User: Here is the target, a bacterial PaaI family thioesterase: MTNSGRFDGAAPMPARCLGLTTMHVEPGSVAISGRVDPEYDDDPECIHSLTSATLDVALDRAVRSTLDESHASAVIELTVRYARSFNSANGNLICRASVTQLSEHLGTASAHIVDADENRFVEADATCMIRRI

And here is the starting nanobody: QVQLQESGGGLVQPGGSLRLSCAASGSVSNIIAMGWYRQTPGNQRELVATIFSNGRTNYADSLKGRFTISRENAENTVYLQMNSLKPEDTAIYYCKYNPRPTSTDTADYWGQGTQVTVSS

A model of the two together, with the target as the first chain:
């Protein structure tokens, strides 16, 4: 199970704070899922901010999943497009990020947040720098 | 539309070698990754190896050193060289092709699989 590449465990802290607690990683892609913590239902600005942080880490992890341990990535450009608001009432959500381009020194990725019915709430794109460490 | 054709599977003795190939045809463009997965009865498909468009490779930890993924310069065919084969490597091997996703389409393509059997 642990070496299958289908389930990698707990999501990064920004996503966990939002309530998206489960992360699955495959080469070049990431899925982070869960339900928005009801604590935030009366604070849509907090959801909005945690959403961008969640997308940032998801996009970076998608690029990082293509790298070995001698390389690191860092987001240098992030664009988030908020199409629809959401909160705990929307049930289980999935943040999916996938690599869109790779070069020696840069990787780009795109992501979205959807529910089980594929209603799209947020989209994002990132450019990541790839450097040797 | 992309079609994948695997070949190179078969029966081999323990310690032997096989080379799998996967040819992609159709509207092949902007490949992000191609790779190999394998599946035994009753289990999920597991990653074997991936090669990315920038030449980087990723292997399942247990297979490092025995299996090598490579591709032709034309980028339409990938190979899996499998050395020092063990009975535990017996499985159906599937080719996977990951095109560059569009804003709403993240579909991946899979081949039909080729059987590898390692038995004395």
């Amino acid at each position: 199970m642990t070496n299958s590449g289908r389930f990698d465990g707990a999501a990064p802290m920004p996503a966990r704070c939002l309530g998206l607690t489960t992360m699955h990683v495959e080469p070049g892609s990431v899925a982070i899922s869960g339900r928005v913590d009801p604590e935030y239902d009366d604070d849509p600005e907090c959801i909005h901010s945690l959403t961008s942080a969640t997308l940032d880490v998801a996009l970076d992890r998608a690029v990082r999943s293509t790298l070995d341990e001698s390389h690191a990535s860092a987001v240098i450009e992030l664009t988030v497009r908020y199409a629809r608001s959401f909160n705990s009432a929307n049930g289980n959500l999935i943040c999916r990020a996938s690599v869109t381009q790779l070069s020696e020194h840069l990787g780009t990725a795109s992501a979205h947040i959807v529910d089980a019915d594929e209603n799209r709430f947020v989209e994002a794109d990132a450019t990541c720098m790839i450097r040797r460490i | 539309q992309v079609q994948l054709q695997e070949s190179g599977g078969g029966l081999v003795q323990p310690g032997g070698s096989l080379r799998l190939s996967c040819a992609a045809s159709g509207s092949v463009s902007n490949i992000i990754a191609m790779g190999w997965y394998r599946q035994t009865p009753g289990n999920q498909r597991e990653l074997v190896a991936t090669i990315f468009s920038n030449g980087r490779t990723n292997y399942a930890d247990s297979l490092k050193g025995r299996f090598t993924i490579s591709r032709e310069n034309a980028e339409n065919t990938v190979y899996l060289q499998m050395n020092s084969l063990k009975p535990e490597d017996t499985a159906i091997y599937y080719c996977k092709y990951n095109p560059r996703p569009t804003s709403t389409d993240t579909a991946d393509y899979w081949g039909q699989g080729t059987q590898v059997t390692v038995s004395s």

Where does it sit?

Expert: In the model, its CDR2 meets target P27, T66, L67, H71, L102 and S103, while CDR1 and CDR3 lie along the target strand spanning S98 to Q101. Numbering runs sequentially along each chain, without an antibody scheme. All structures and outcomes here are computed, not measured.

User: How would S53L change the interaction with the target?

Expert: It is predicted to weaken it. S53, in CDR2, only grazes target L102, and with leucine the model cannot place the binder reliably. There may be too little room for the larger side chain.

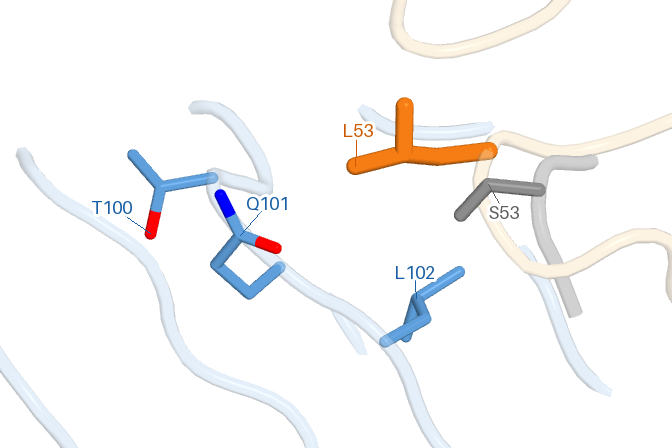
S53L near target T100, Q101 and L102, with the old side chain gray, the new one orange and target residues blue. The close-ups each come from a single predicted structure, whose polar contacts are dashed; the discussion ignores those that don't recur across predictions.

User: Would T50D outcompete the incumbent, the best design so far?

Expert: No, it would plausibly lose. T50, in CDR2, rests against target P27, and the variant has no dependable pose. A carboxylate is probably a poor partner for that nonpolar ring.

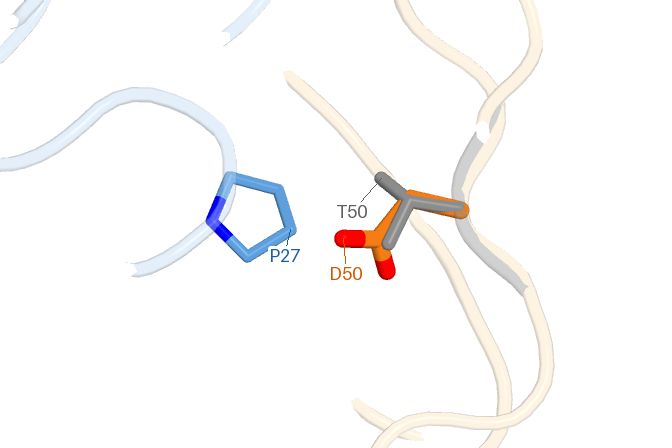
T50D laid onto the earlier pose, beside target P27.

User: Before I order the binder mutation S103T, does it hurt binding?

Expert: No, it is predicted to be essentially neutral, and it is not kept. Either residue at this CDR3 position makes a backbone hydrogen bond to target R120, so the added methyl seems to matter little, though framework R45 loses its bond to target R6.

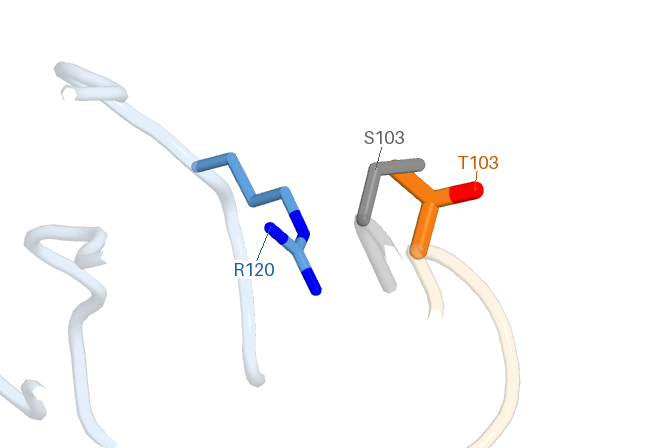
Binder S103T beside target R120.

User: Does F52L push affinity up or down?

Expert: Down, by prediction. F52, in CDR2, lies against target P27, T66 and L102, and leucine leaves the pose uncertain. It probably cannot span that patch as the ring does.

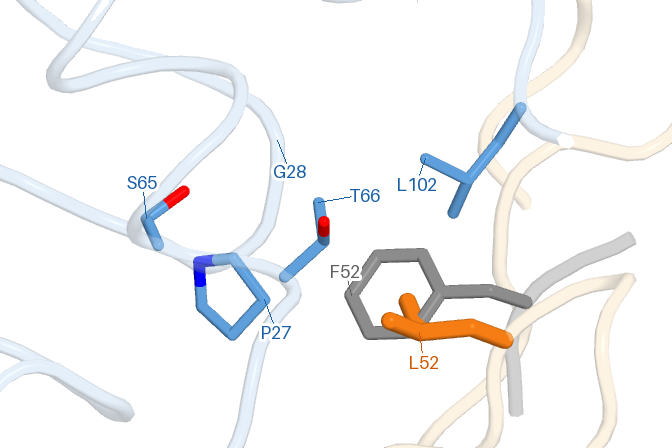
F52L among target P27, T66 and L102.

User: What would S103R in the binder do to the interaction?

Expert: It is expected to strengthen it, and becomes the incumbent. Arginine keeps the backbone bond to target R120 and adds a salt bridge to target E123. That pairing may outweigh the like charge of target R81 nearby.

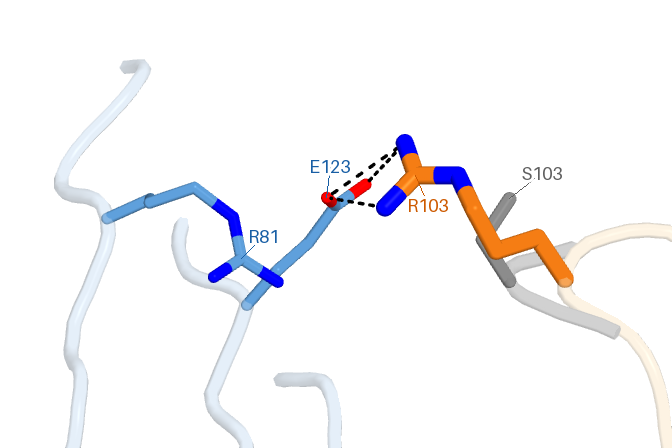
Binder S103R with target R81 and E123.

User: Would N54Q beat this new incumbent?

Expert: No, it is predicted to lose badly. N54, in CDR2, nestles against target L102 and S103 and hydrogen-bonds to the latter's backbone. Glutamine yields no trustworthy pose, perhaps because its extra methylene carries the amide past its partner.

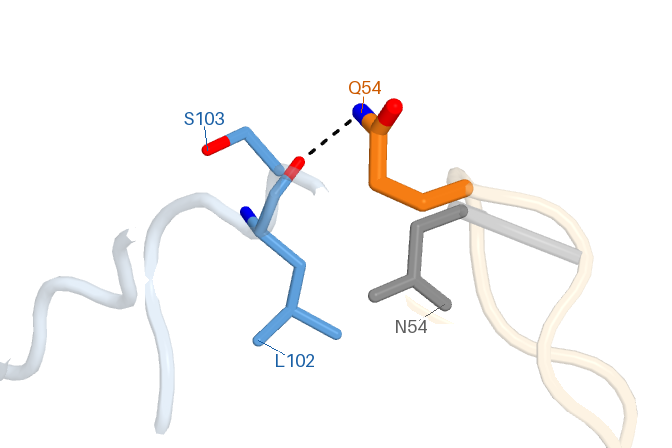
N54Q beside target L102 and S103.

User: Do P99L and P101R together hurt binding?

Expert: No, they are predicted to help, and both are carried forward. In CDR3, P101 touches target T100, but R101 has no lasting contact, nor does either residue at 99. The pose shifts and binder R103 loses its bridge to target E123. The contacts don't explain the gain. Removing prolines may let the loop settle differently, but neither mutation can be credited alone.

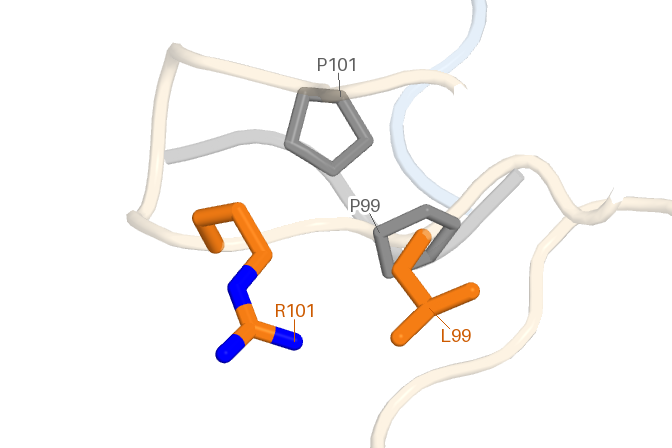
P99L and P101R, with the old binder laid onto the new pose and no target residue close enough to draw.

User: In your opinion, do T104P and T106F move affinity up or down?

Expert: Far down, as modelled. In CDR3, T104 touches target S110 and bonds to it through the backbone, while T106 skims target S98, V99 and T100. The variant finds no convincing placement. Proline lacks an amide hydrogen and phenylalanine is bulky, so either could be responsible.

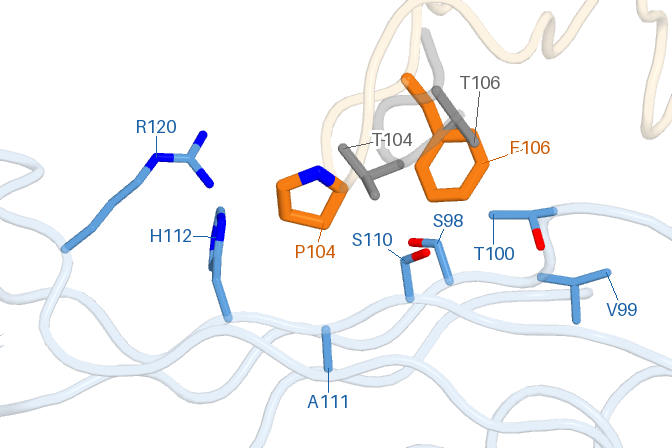
T104P and T106F near target S98, V99, T100 and S110.

User: How would T106P alone change the interaction?

Expert: It is predicted to weaken it greatly. The threonine's contact with target S98 to T100 is light, yet proline leaves the binder without a reliable pose. Its constrained backbone may distort CDR3.

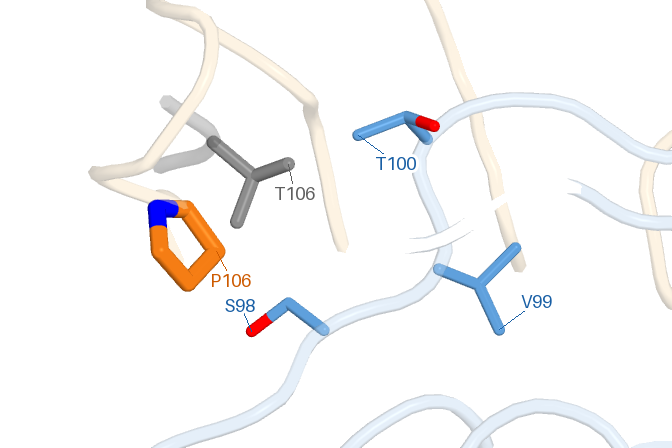
T106P beside target S98, V99 and T100.

User: Would I32Y with F52L outcompete the incumbent?

Expert: No, it would plausibly lose by a wide margin. I32, in CDR1, leans on target V99 and T100, and F52 covers target P27, T66 and L102. The variant's placement is unresolved. Tyrosine may crowd the strand, but F52L is already unfavorable alone, so the share due to I32Y is unclear.

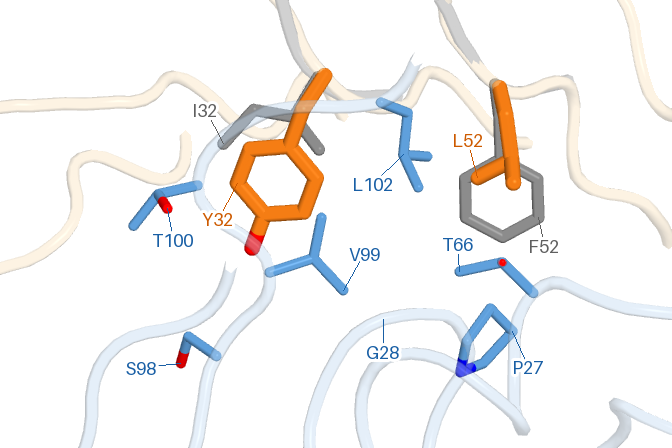
I32Y and F52L laid onto the earlier pose, near target P27, T66, V99, T100 and L102.

User: Before I order R56H with T104F, does binding suffer?

Expert: Yes, heavily, in the prediction. In CDR2, histidine keeps R56's contact with target L67 and H71 but drops the hydrogen bond to H71. F104 loses the backbone bond to target S110 and merely brushes it, and binder T50 leaves target P27. The lost bonds may explain this, though the mutations cannot be separated.

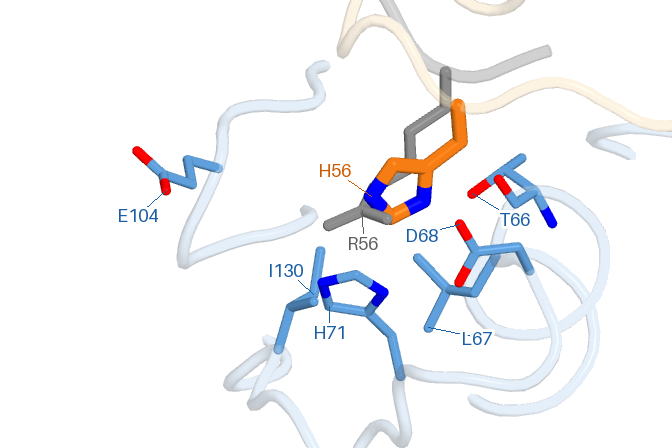
R56H near target L67, D68 and H71.

User: On the current incumbent, does F52L alone send affinity up or down?

Expert: Sharply down, the model says. Leucine replaces the ring lying across target P27, T66 and L102, and no secure pose emerges. The CDR3 mutations apparently don't compensate.

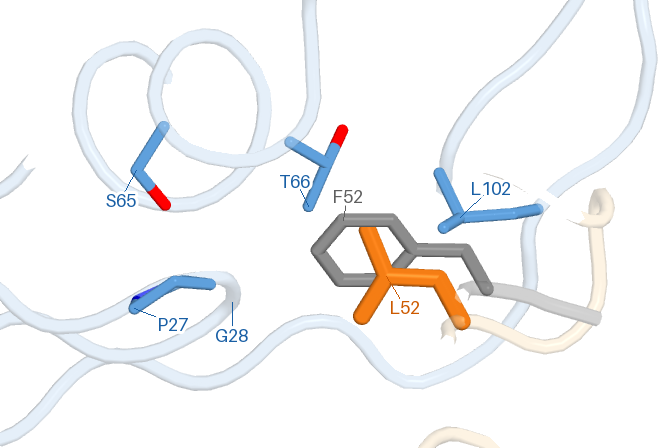
F52L with target P27, G28, T66 and L102.

User: How would N58K change the interaction?

Expert: It is predicted to strengthen it greatly, and becomes the incumbent. N58, in CDR2, touches target S4 and bonds to its backbone. Lysine instead bonds to the backbones of target N3 and L67 and lies along S4, G5, P27, T66 and L67. Its long chain and terminal amine seem suited to bridging these separate segments. Binder F52 also gains target G28 and binder R100 bonds to target Q101, while T50 loses target P27.

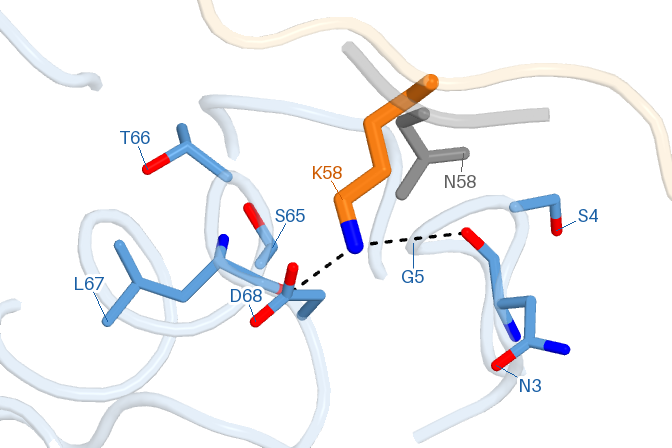
N58K among target N3, S4, G5, T66 and L67.

User: With K58 in place, would F52L outcompete the incumbent?

Expert: No, it is expected to fall far behind. Leucine keeps target T66 and L102 but loses P27 and G28, and binder K58 lets go of target N3, S4 and T66. Binder Y37 gains a bond to target E26 and T50 returns to target P27, apparently without making up the difference. The ring may help seat its neighbors.

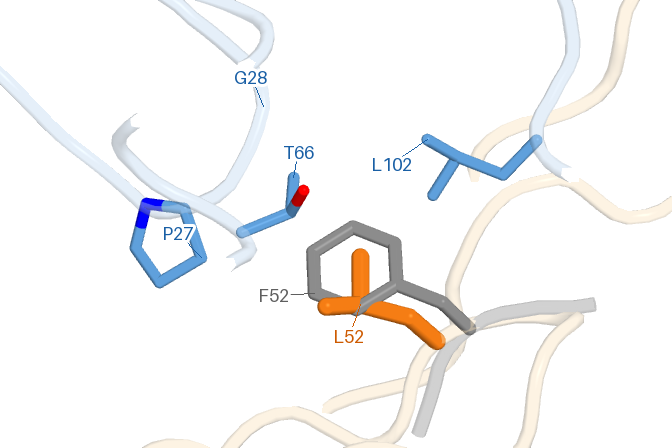
F52L beside target P27, G28, T66 and L102.

User: Does N54S hurt binding?

Expert: Yes, predicted binding suffers severely. Asparagine contacts target L102 and bonds to the backbone of target S103, whereas serine gives no settled pose. It may be too short to make that bond.

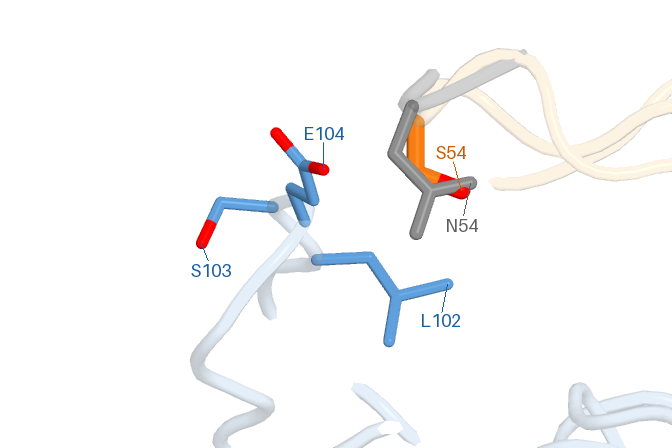
N54S near target L102, S103 and E104.

User: And N54D, up or down?

Expert: Predicted affinity goes far down. Aspartate still touches target L102 and S103 but loses the backbone bond, while binder R56 loses target H71 and binder R100 its bond to target Q101. Aspartate has the shape but no side-chain donor, and may be repelled by target E104. With the glutamine and serine results, this suggests the position needs a donor of just the right reach.

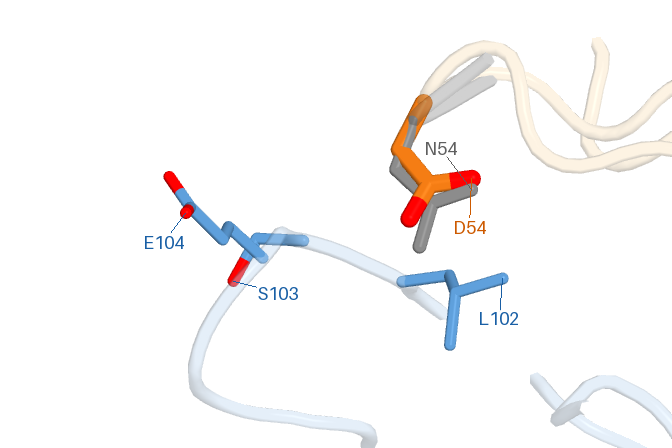
N54D near target L102, S103 and E104.

User: How would I32V with R56D change the interaction?

Expert: The pair is predicted to weaken it greatly. I32 meets target V99 and T100, R56 meets target L67 and H71, and the variant cannot be placed with confidence. Valine offers less nonpolar surface, and aspartate brings negative charge near target D68 and E104. Either or both could matter.

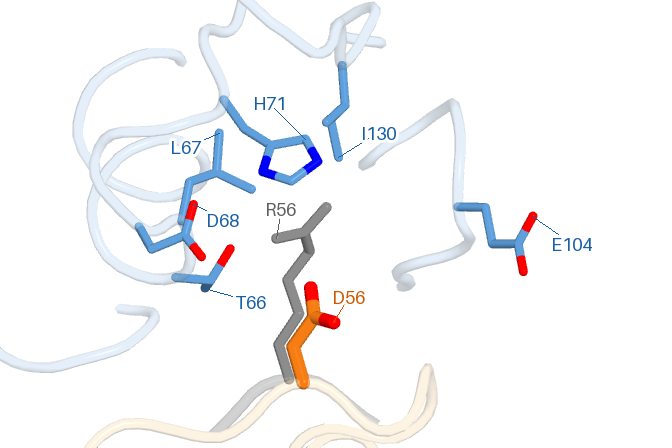
R56D near target L67, D68, H71 and E104.

User: Would S53N with R56K outcompete the incumbent?

Expert: No, it would plausibly lose heavily. N53 grazes target L102 as serine does, but K56 only skims target T66, L67 and H71, where arginine sits snugly against the last two. Binder N54 loses target S103, and binder K58 its bond to target N3. Positive charge alone may not replace arginine's flat guanidinium, though S53N could share the blame.

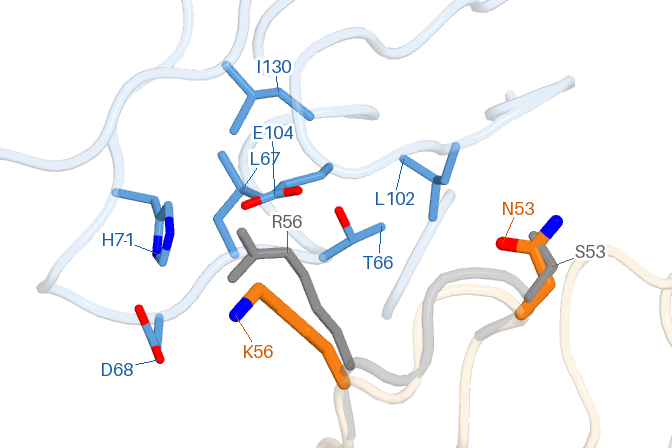
S53N and R56K near target T66, L67, H71 and L102.

User: Which design comes out on top?

Expert: The one carrying P99L, P101R, S103R and N58K. It is predicted to bind far better than the start, with a confidently modelled interface.

Its sequence is: QVQLQESGGGLVQPGGSLRLSCAASGSVSNIIAMGWYRQTPGNQRELVATIFSNGRTKYADSLKGRFTISRENAENTVYLQMNSLKPEDTAIYYCKYNLRRTRTDTADYWGQGTQVTVSS

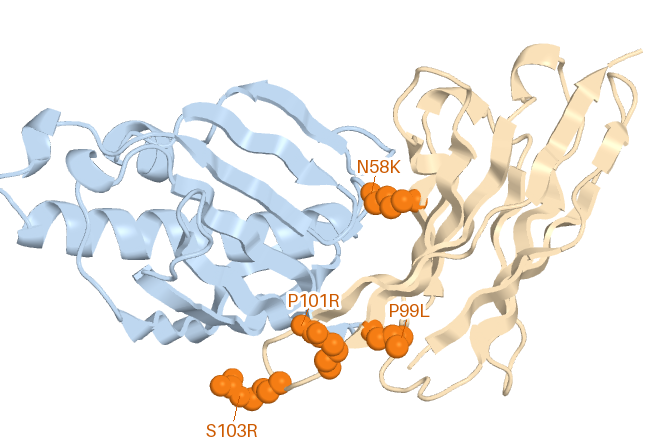
The final complex, with the target pale blue, the binder pale orange and side chains that differ from the start as orange spheres.

User: So what does this target want from a binder?

Expert: The predictions put most weight on CDR2. They favor phenylalanine at 52 over target P27, G28, T66 and L102, asparagine at 54 bonding to the backbone of target S103, and lysine at 58 reaching the backbones of target N3 and L67. Arginine at 56, against target L67 and H71, and isoleucine at 32, against target V99 and T100, look worth keeping, though both are changed only in paired rounds.

In CDR3, they favor arginine at 103, which in the final model pairs with target D125, and the combination of L99 and R101, for unclear reasons. They also support keeping the threonines at 104 and 106, beside target S110 and T100.

They argue against aspartate at binder position 50, leucine at 52 or 53, proline at 106, and even close substitutes for asparagine at 54.